Target, the large ribosomal subunit protein bL9 from Gammaproteobacteria (possibly one domain of it): MKVVLVTKIKNLGEIGDIVDVKSGFARNFLLPYHKALPATEDYIKSFEEKKEEYLKKAKDELSLAEANALKLEKISISIKANAQESGSLFGSVGNLDILEALHAEGAEFVTKSSIILPDGPIKEVGEFAVNVELHPEIVKSINVEVLPA
Starting binder, a minibinder of 93 residues: NERLEFFEKARRQIDEFEKKAKGSDDEDFRVLRLHVAKMRNLMEEYEEELERAEDGGEDSEELEELFREFKEYYYEFEFAANNYLDDEEEEEQ

A model of the two together, with the target as the first chain:
């Protein structure tokens, strides 16, 4: 199945490339997630009319993500959680807890979906590195300190 | 449940990837590990939200959005992983 890419996809192509892909990949991923258009005459014409808009949007998104990444470099968060004397939490610290702490430090540009917990929810006191994906090409590590409440 | 069966399929593919990528410091495997971590985060969040659903229904918009986000990472992971796993090792049949 031939598609025209409306976003860069690593190991597949750049914006505007016409690529031949498995039909399942197009129907399950590229088309429903707005990564590509069908490579028909009408869609290619529509893409070419909007090509500069697609390129400008991609550049603006990357530039914004770079600026937001610089802001994140200055942020370190602390979260107080109920803990046993061993340091184990009675519950856990998840992406919503981290999101709220980041928003409290002025990182309103972070969404719940941006947060990646490398080992899942944090279950003990200590210092942990957590990833924030601002853009497919920009992922920043932040320090999260979990303290007993 | 069709979504939970999809998660089990994805878990098997993740396990195969992690077994083959063990000890590698290749940058492409590092990016794939981030996708794997996110998929695991989403599966855990889905299961927690399912337990919190007052009527026990899988029809909430939150559950739908979590599954849609999971599928996005899954298909991107599957595409990238097939490019690397095909070149590393053949399993005996």

Where does the binder sit? Its helices 2 and 3 lie on a surface built from several parts of the target. One part is made of helix residues F25, N28 and F29 with the nearby loop residues K10, N11, L12, P32, Y33 and K35. Another combines N95, K112 and S113 with the loop that runs from I115 to P121. The strand residues N131, E133 and V139 complete the site. It is a mixed surface, with aromatic and greasy patches, exposed backbone, and lysines that can pair with acidic side chains.

In the starting design, helix 3 of the binder covers the first part: F79 rests against N11, L12 and F25, Y75 against N28 and F29, and E72 pairs with K35. Helix 2 covers the second: K38 and N41 hydrogen-bond to the target's loop backbone, and E45 pairs with K112.

All structures and binding outcomes here are computational estimates drawn from predicted interfaces; nothing has been measured in a laboratory. Each trial is compared with the template, meaning the best design so far, and a replacement is carried forward only if it yields a new template.

In trial 1, the replacement is A80N, on helix 3 of the binder. A80 has no steady contact with the target, though N11 and K10 of the target are close by. What happens when this small, nonpolar side chain becomes a polar one?

Result: A large predicted gain, so A80N is carried forward in a new template. N80 now hydrogen-bonds to N11 of the target, and E72 of the binder also comes to rest against F29. A likely reason is that asparagine offers a polar partner to a polar target residue, which alanine's side chain cannot do.

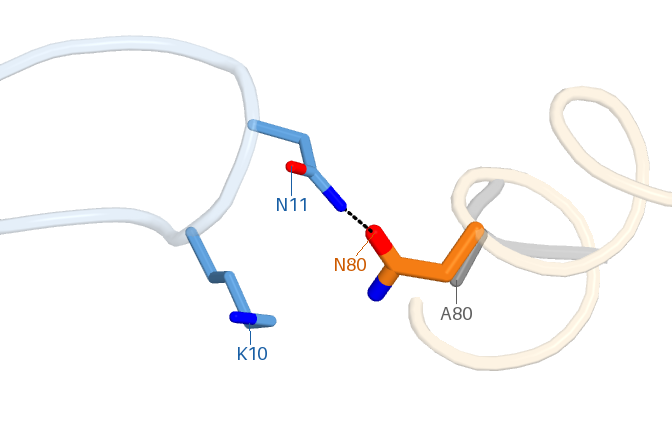
Close-up of A80N, with the old side chain in gray, the new one in orange and target residues K10 and N11 in blue. Dashes in these pictures mark polar contacts in a single prediction; the text follows the consensus of the predictions, so the two can differ.

In trial 2, the replacement is R68W, on helix 3. The R68 side chain hydrogen-bonds to the backbone of P32 in the target and lies against Y33, while the backbone of R68 hydrogen-bonds to Y33 as well. Can a large aromatic side chain take over from a charged one here?

Result: Predicted binding is essentially unchanged, and the template stays as it is. W68 touches both P32 and Y33 and keeps the backbone hydrogen bond to Y33, but the side chain's hydrogen bond to P32 is gone. Perhaps the added aromatic contact roughly offsets that loss.

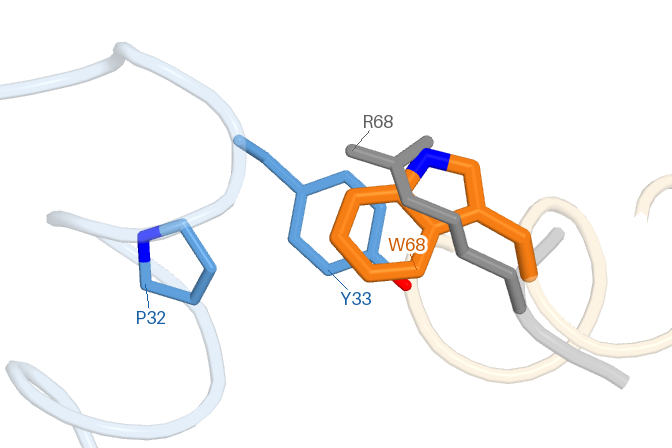
Close-up of R68W beside target residues P32 and Y33.

In trial 3, two replacements on helix 3 come together: E62Q and E72D. E62 makes only marginal contact with K112 of the target. E72 does much more: it pairs with the charge of K35, rests against F29 and Y33, and hydrogen-bonds to Y33 through its backbone. Does the binder tolerate a neutral residue at 62 and a shorter acid at 72?

Result: A large predicted loss; the template is kept. The model no longer places the binder reliably on the site, so there are no new contacts to read. Aspartate keeps the negative charge but is shorter than glutamate, which may weaken its reach to K35 and its contact with the rings. The two replacements arrive together, however, so the loss cannot be assigned to either one.

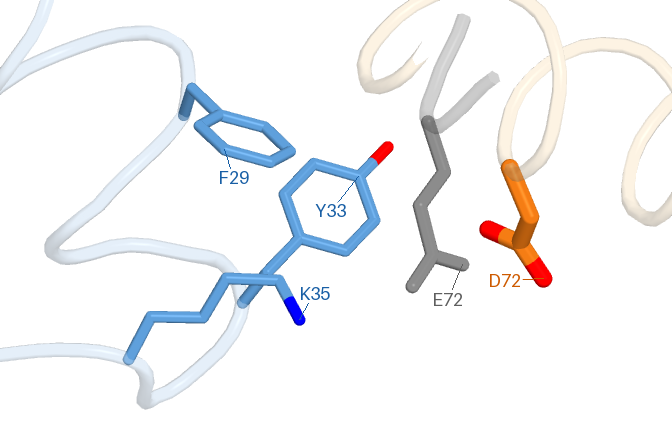
Close-up of E72D with target residues F29, Y33 and K35.

In trial 4, the replacement is D28E, on helix 2. In the starting design D28 forms a salt bridge with K10 of the target, but in the modelled template used here it has no steady contact. Does a longer acid at this position change anything?

Result: The prediction barely moves, and the template remains in place. E28 makes no steady contact either. With the charge conserved and no firm contact before or after, a neutral outcome is unsurprising.

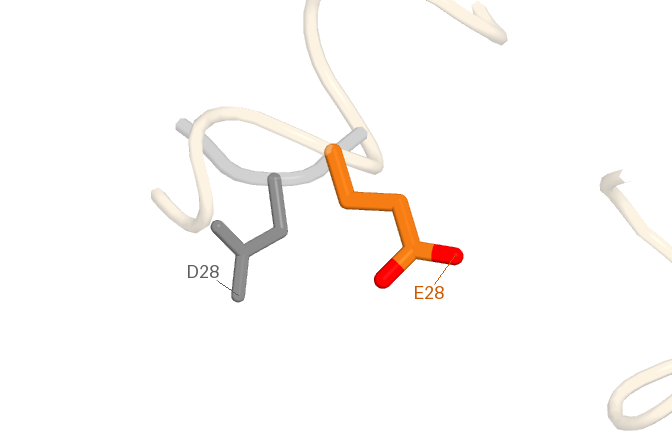
Close-up of D28E, where no target residue is close enough to be drawn.

In trial 5, two replacements come together: A37D on helix 2 and N83I on helix 3. A37 sits against P118 of the target, while N83 has no steady contact. What follows from adding a charge at one position and a greasy side chain at the other?

Result: The pair is predicted to bind more tightly, a plain gain, and both replacements join the template. D37 still touches P118, I83 now rests against N11, and the neighboring Y84 gains a hydrogen bond to N11. The new contacts gather around I83, whose larger nonpolar surface may help, but no trial separates the two replacements, so the credit stays shared.

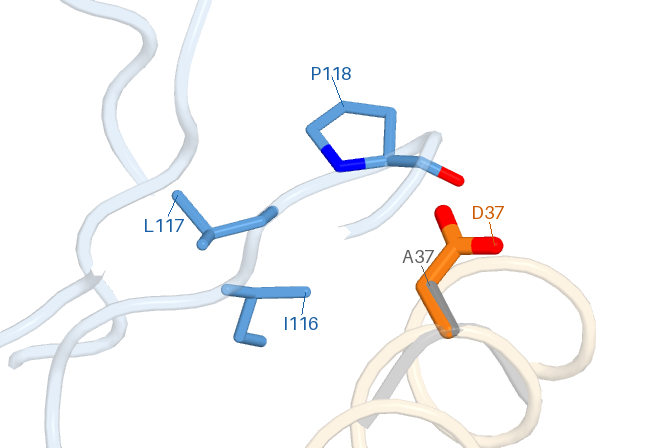
Close-up of A37D with target residues I116, L117 and P118.

In trial 6, R68W returns on the new template, joined by E91A near the end of the binder. R68 holds the same contacts as before, with P32 and Y33, and E91 has no steady contact. Does the new background, or the removal of a distant charge, alter the picture?

Result: No meaningful predicted change, so neither replacement is adopted. W68 again covers P32 and Y33 and keeps its backbone hydrogen bond to Y33, and A91 touches nothing steadily. Tryptophan again seems to trade one kind of contact for another.

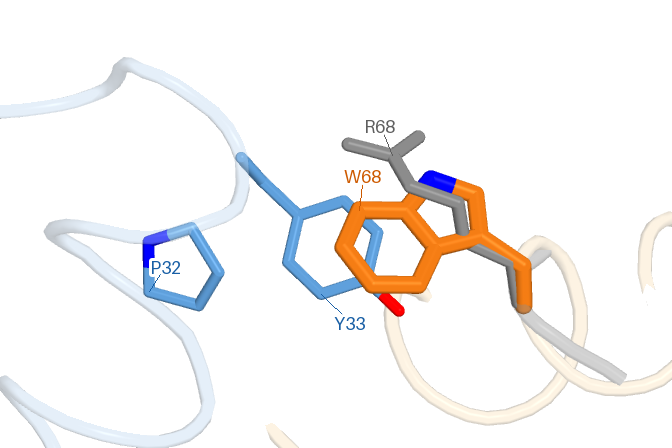
Close-up of R68W beside target residues P32 and Y33, in the trial that also carries E91A.

In trial 7, the replacement is F67I, on helix 3. F67 has no steady contact with the target. Does exchanging an aromatic side chain for a smaller, branched one matter at such a position?

Result: Predicted binding stays level, and the template is unchanged. I67 makes no steady contact either. Elsewhere, H35 of the binder gains a hydrogen bond to E133 and K38 comes to rest against S113, yet these additions bring no clear predicted benefit, and the contacts do not explain why.

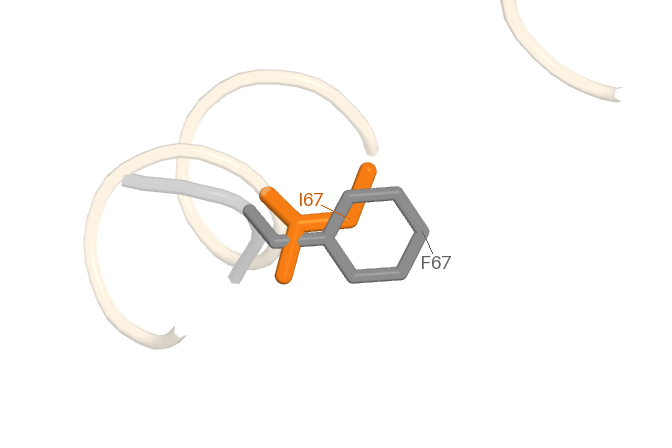
Close-up of F67I, where no target residue is close enough to be drawn.

In trial 8, the replacement is N41F, on helix 2. The N41 side chain hydrogen-bonds to the backbone of L117 in the target and also lies against that residue. Can a bulky aromatic side chain do better beside this loop?

Result: It is predicted to bind far worse, and the template stands. F41 shifts its contacts to N95, K112 and S113. Around it, K38 loses its hydrogen bond to the backbone of I115, E44 its contact with P121, and E45 its hydrogen bond to N95. New contacts do form, including a salt bridge from K38 to E133, a hydrogen bond from E69 to S113 and a contact between D37 and I116, but they do not make up the difference. The likely reason is that phenylalanine is larger and its side chain cannot form the hydrogen bond that asparagine supplies.

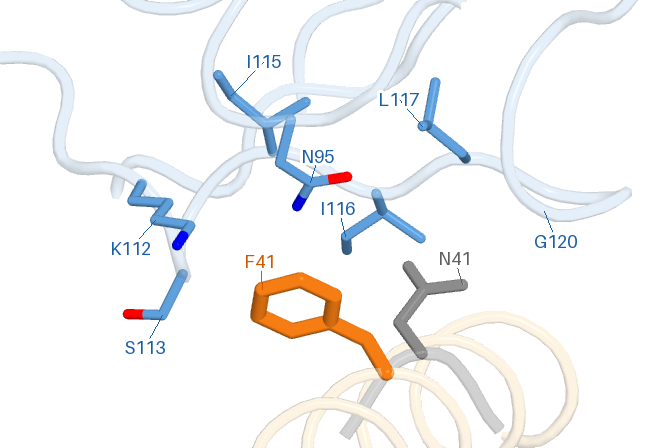
Close-up of N41F with target residues N95, K112, S113, I115, I116, L117 and G120.

In trial 9, D28E and R68W come together. In the present template D28 again forms a salt bridge with K10, and R68 makes its usual contacts with P32 and Y33. Does the pair achieve something that neither replacement has shown alone?

Result: The prediction is about level with the template, which is retained. E28 has only a faint contact with K10, while W68 lies against P32 and Y33 with its backbone hydrogen bond intact. The weakened charge pair appears to cost little.

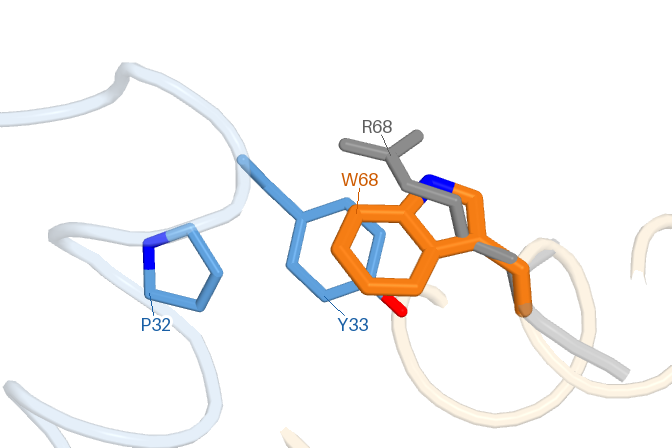
Close-up of R68W beside target residues P32 and Y33, in the trial that also carries D28E.

In trial 10, the replacements are V31K on helix 2 and E92A near the end of the binder. V31 only grazes K10 of the target, and E92 has no steady contact. Does a positive charge at 31 find a use?

Result: Predicted binding holds steady, and the template does not change. K31 moves its slight contact to P136 and E137, and A92 touches nothing steadily. A lysine could in principle pair with the acidic E137, but the contact is faint, which fits the neutral outcome.

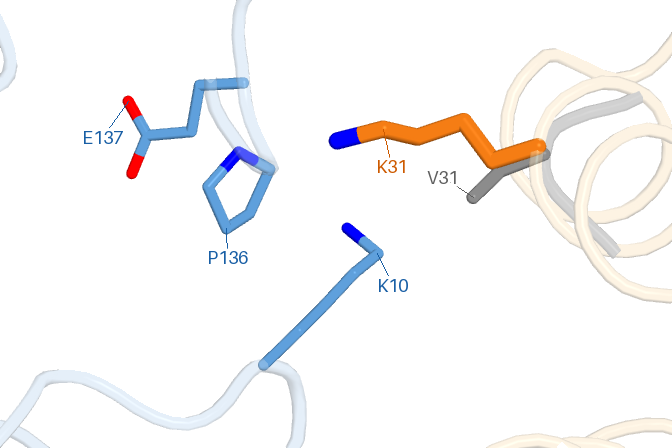
Close-up of V31K with target residues K10, P136 and E137.

In trial 11, the replacement is E44H, on helix 2. E44 rests against P121 in the target's loop. Does this position need its negative charge?

Result: Apparently not, since the predicted difference is negligible; the template is kept. H44 lies against P121 just as E44 does. Proline's side chain carries no charge, so contact with it probably does not depend on an acidic partner.

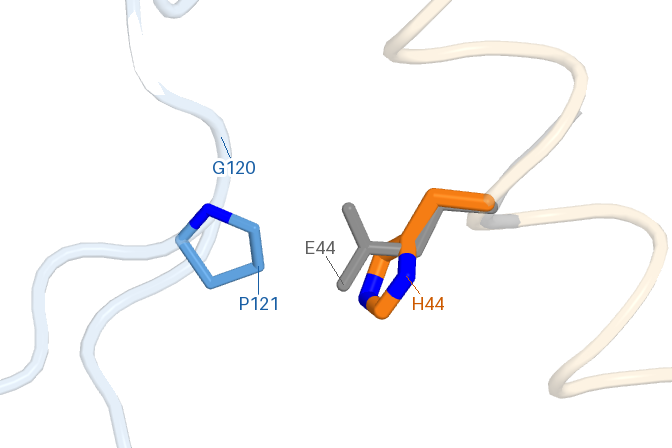
Close-up of E44H with target residues G120 and P121.

In trial 12, D28E is tried by itself on the present template, where D28 forms a salt bridge with K10. What is that charge pair worth when nothing else changes?

Result: Little, as far as the prediction can tell: binding is about the same, and the template carries on. E28 has no steady contact with the target, so the salt bridge disappears without a clear penalty. Such a pair may be weak if it sits at an exposed edge, though the contacts alone do not settle this.

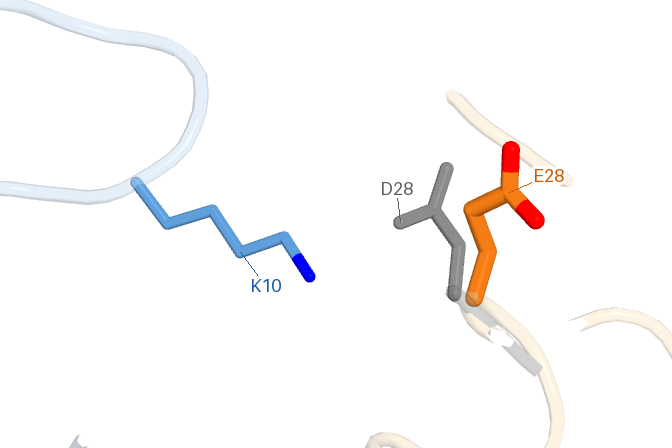
Close-up of D28E with target residue K10.

In trial 13, E72D and F79L come together on helix 3. E72 pairs with K35 and touches F29 and Y33, with its backbone hydrogen-bonded to Y33. F79 rests against N11, L12 and F25. Can both side chains shrink while keeping their general character?

Result: Predicted binding is much weaker, and the template is retained. The model gives no dependable placement for the binder, so no replacement contacts can be described. Leucine is still greasy but lacks the aromatic ring of phenylalanine, which may matter beside F25. The shorter acid at 72 may contribute too, and this trial cannot divide the blame.

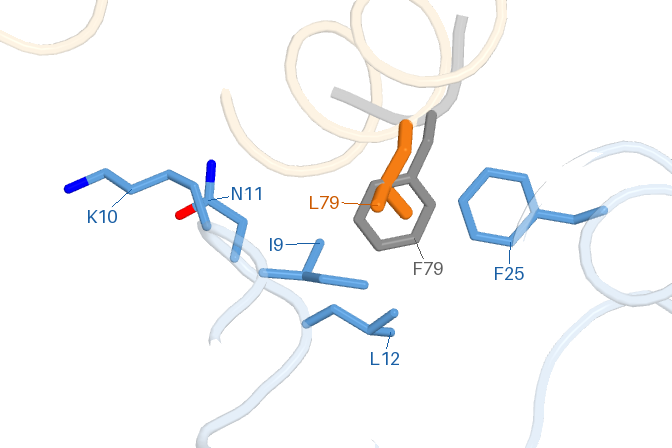
Close-up of F79L with target residues I9, K10, N11, L12 and F25.

In trial 14, Y75K and F79D come together, again on helix 3. Y75 lies against N28 and F29, and F79 against N11, L12 and F25. What happens when two aromatic side chains both give way to charged ones?

Result: A large predicted loss, with the template left as it is. The binder again has no reliable modelled position on the target. Charged side chains are poorly suited to greasy neighbors such as L12, F25 and F29, which probably explains the drop, although the share due to each replacement is unknown.

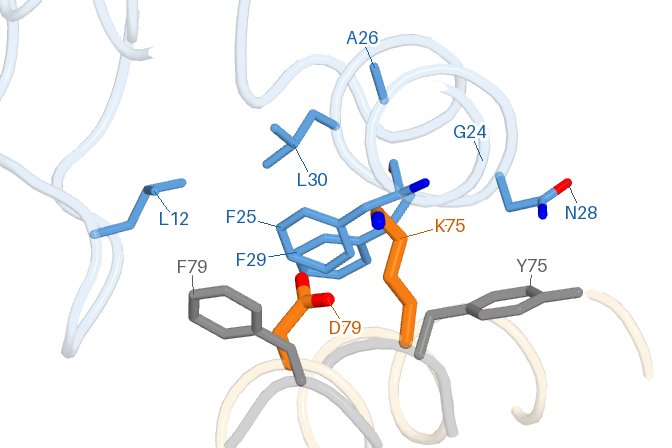
Close-up of F79D and Y75K laid onto the earlier design's pose, with target residues L12, G24, F25, A26, N28, F29 and L30.

In trial 15, R68W is tried alone on the present template. R68 hydrogen-bonds to the backbone of P32 through its side chain and to Y33 through its own backbone, and it lies against Y33. Does tryptophan stand out once it has no companion?

Result: Neither a clear predicted gain nor a clear loss appears, and the template stays. W68 touches P32 and Y33 and keeps the backbone hydrogen bond to Y33. Both side chains seem to suit this spot about equally, by different means.

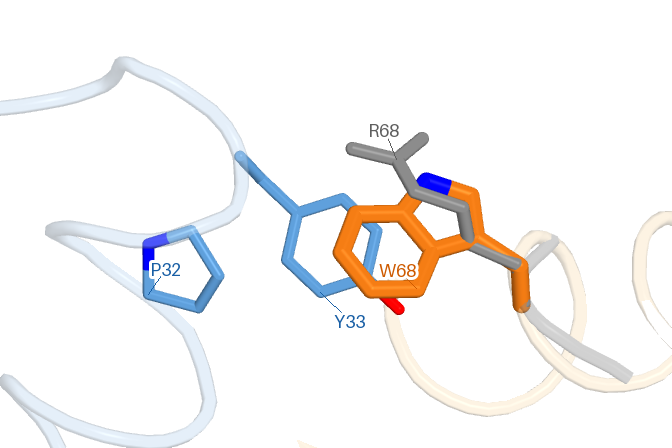
Close-up of R68W beside target residues P32 and Y33, as a single replacement.

Which design is best overall? It is the template set in trial 5, which carries A80N, A37D and N83I and shows a large predicted gain over the starting design.

Final binder: NERLEFFEKARRQIDEFEKKAKGSDDEDFRVLRLHVDKMRNLMEEYEEELERAEDGGEDSEELEELFREFKEYYYEFEFNANIYLDDEEEEEQ

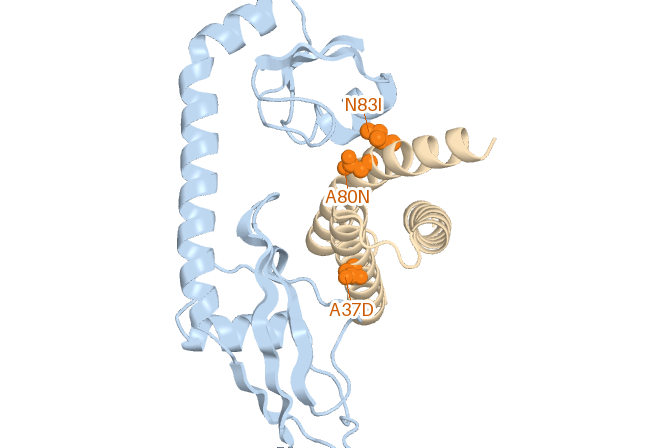
The whole final complex, with the target in pale blue, the binder in pale orange, and the side chains that differ from the start shown as orange spheres.

What does this target want from a binder? The predictions favor keeping aromatic side chains at 75 and 79 of the binder, against N28 and F29 and against N11, L12 and F25. Charged replacements at both together go with a large predicted loss, as does leucine at 79 combined with E72D. Glutamate at 72 looks worth keeping for K35, F29 and Y33: both trials with aspartate there fare far worse, though each also changes another residue.

Near N11, the predictions favor a polar side chain at 80, the clearest single gain. Isoleucine at 83 belongs to a favorable pair with aspartate at 37, but which of the two matters more remains open. At 41, a compact side chain that can hydrogen-bond to the backbone of L117 is favored, and a bulky aromatic is best avoided.

Other positions are more forgiving. Arginine and tryptophan look interchangeable at 68, as do glutamate and histidine at 44 and aspartate and glutamate at 28, even when the salt bridge to K10 is lost. Changes at 31 and 67 also leave the prediction level. The effort is therefore best spent on protecting the aromatic and hydrogen-bonding core, and on giving N11 good partners.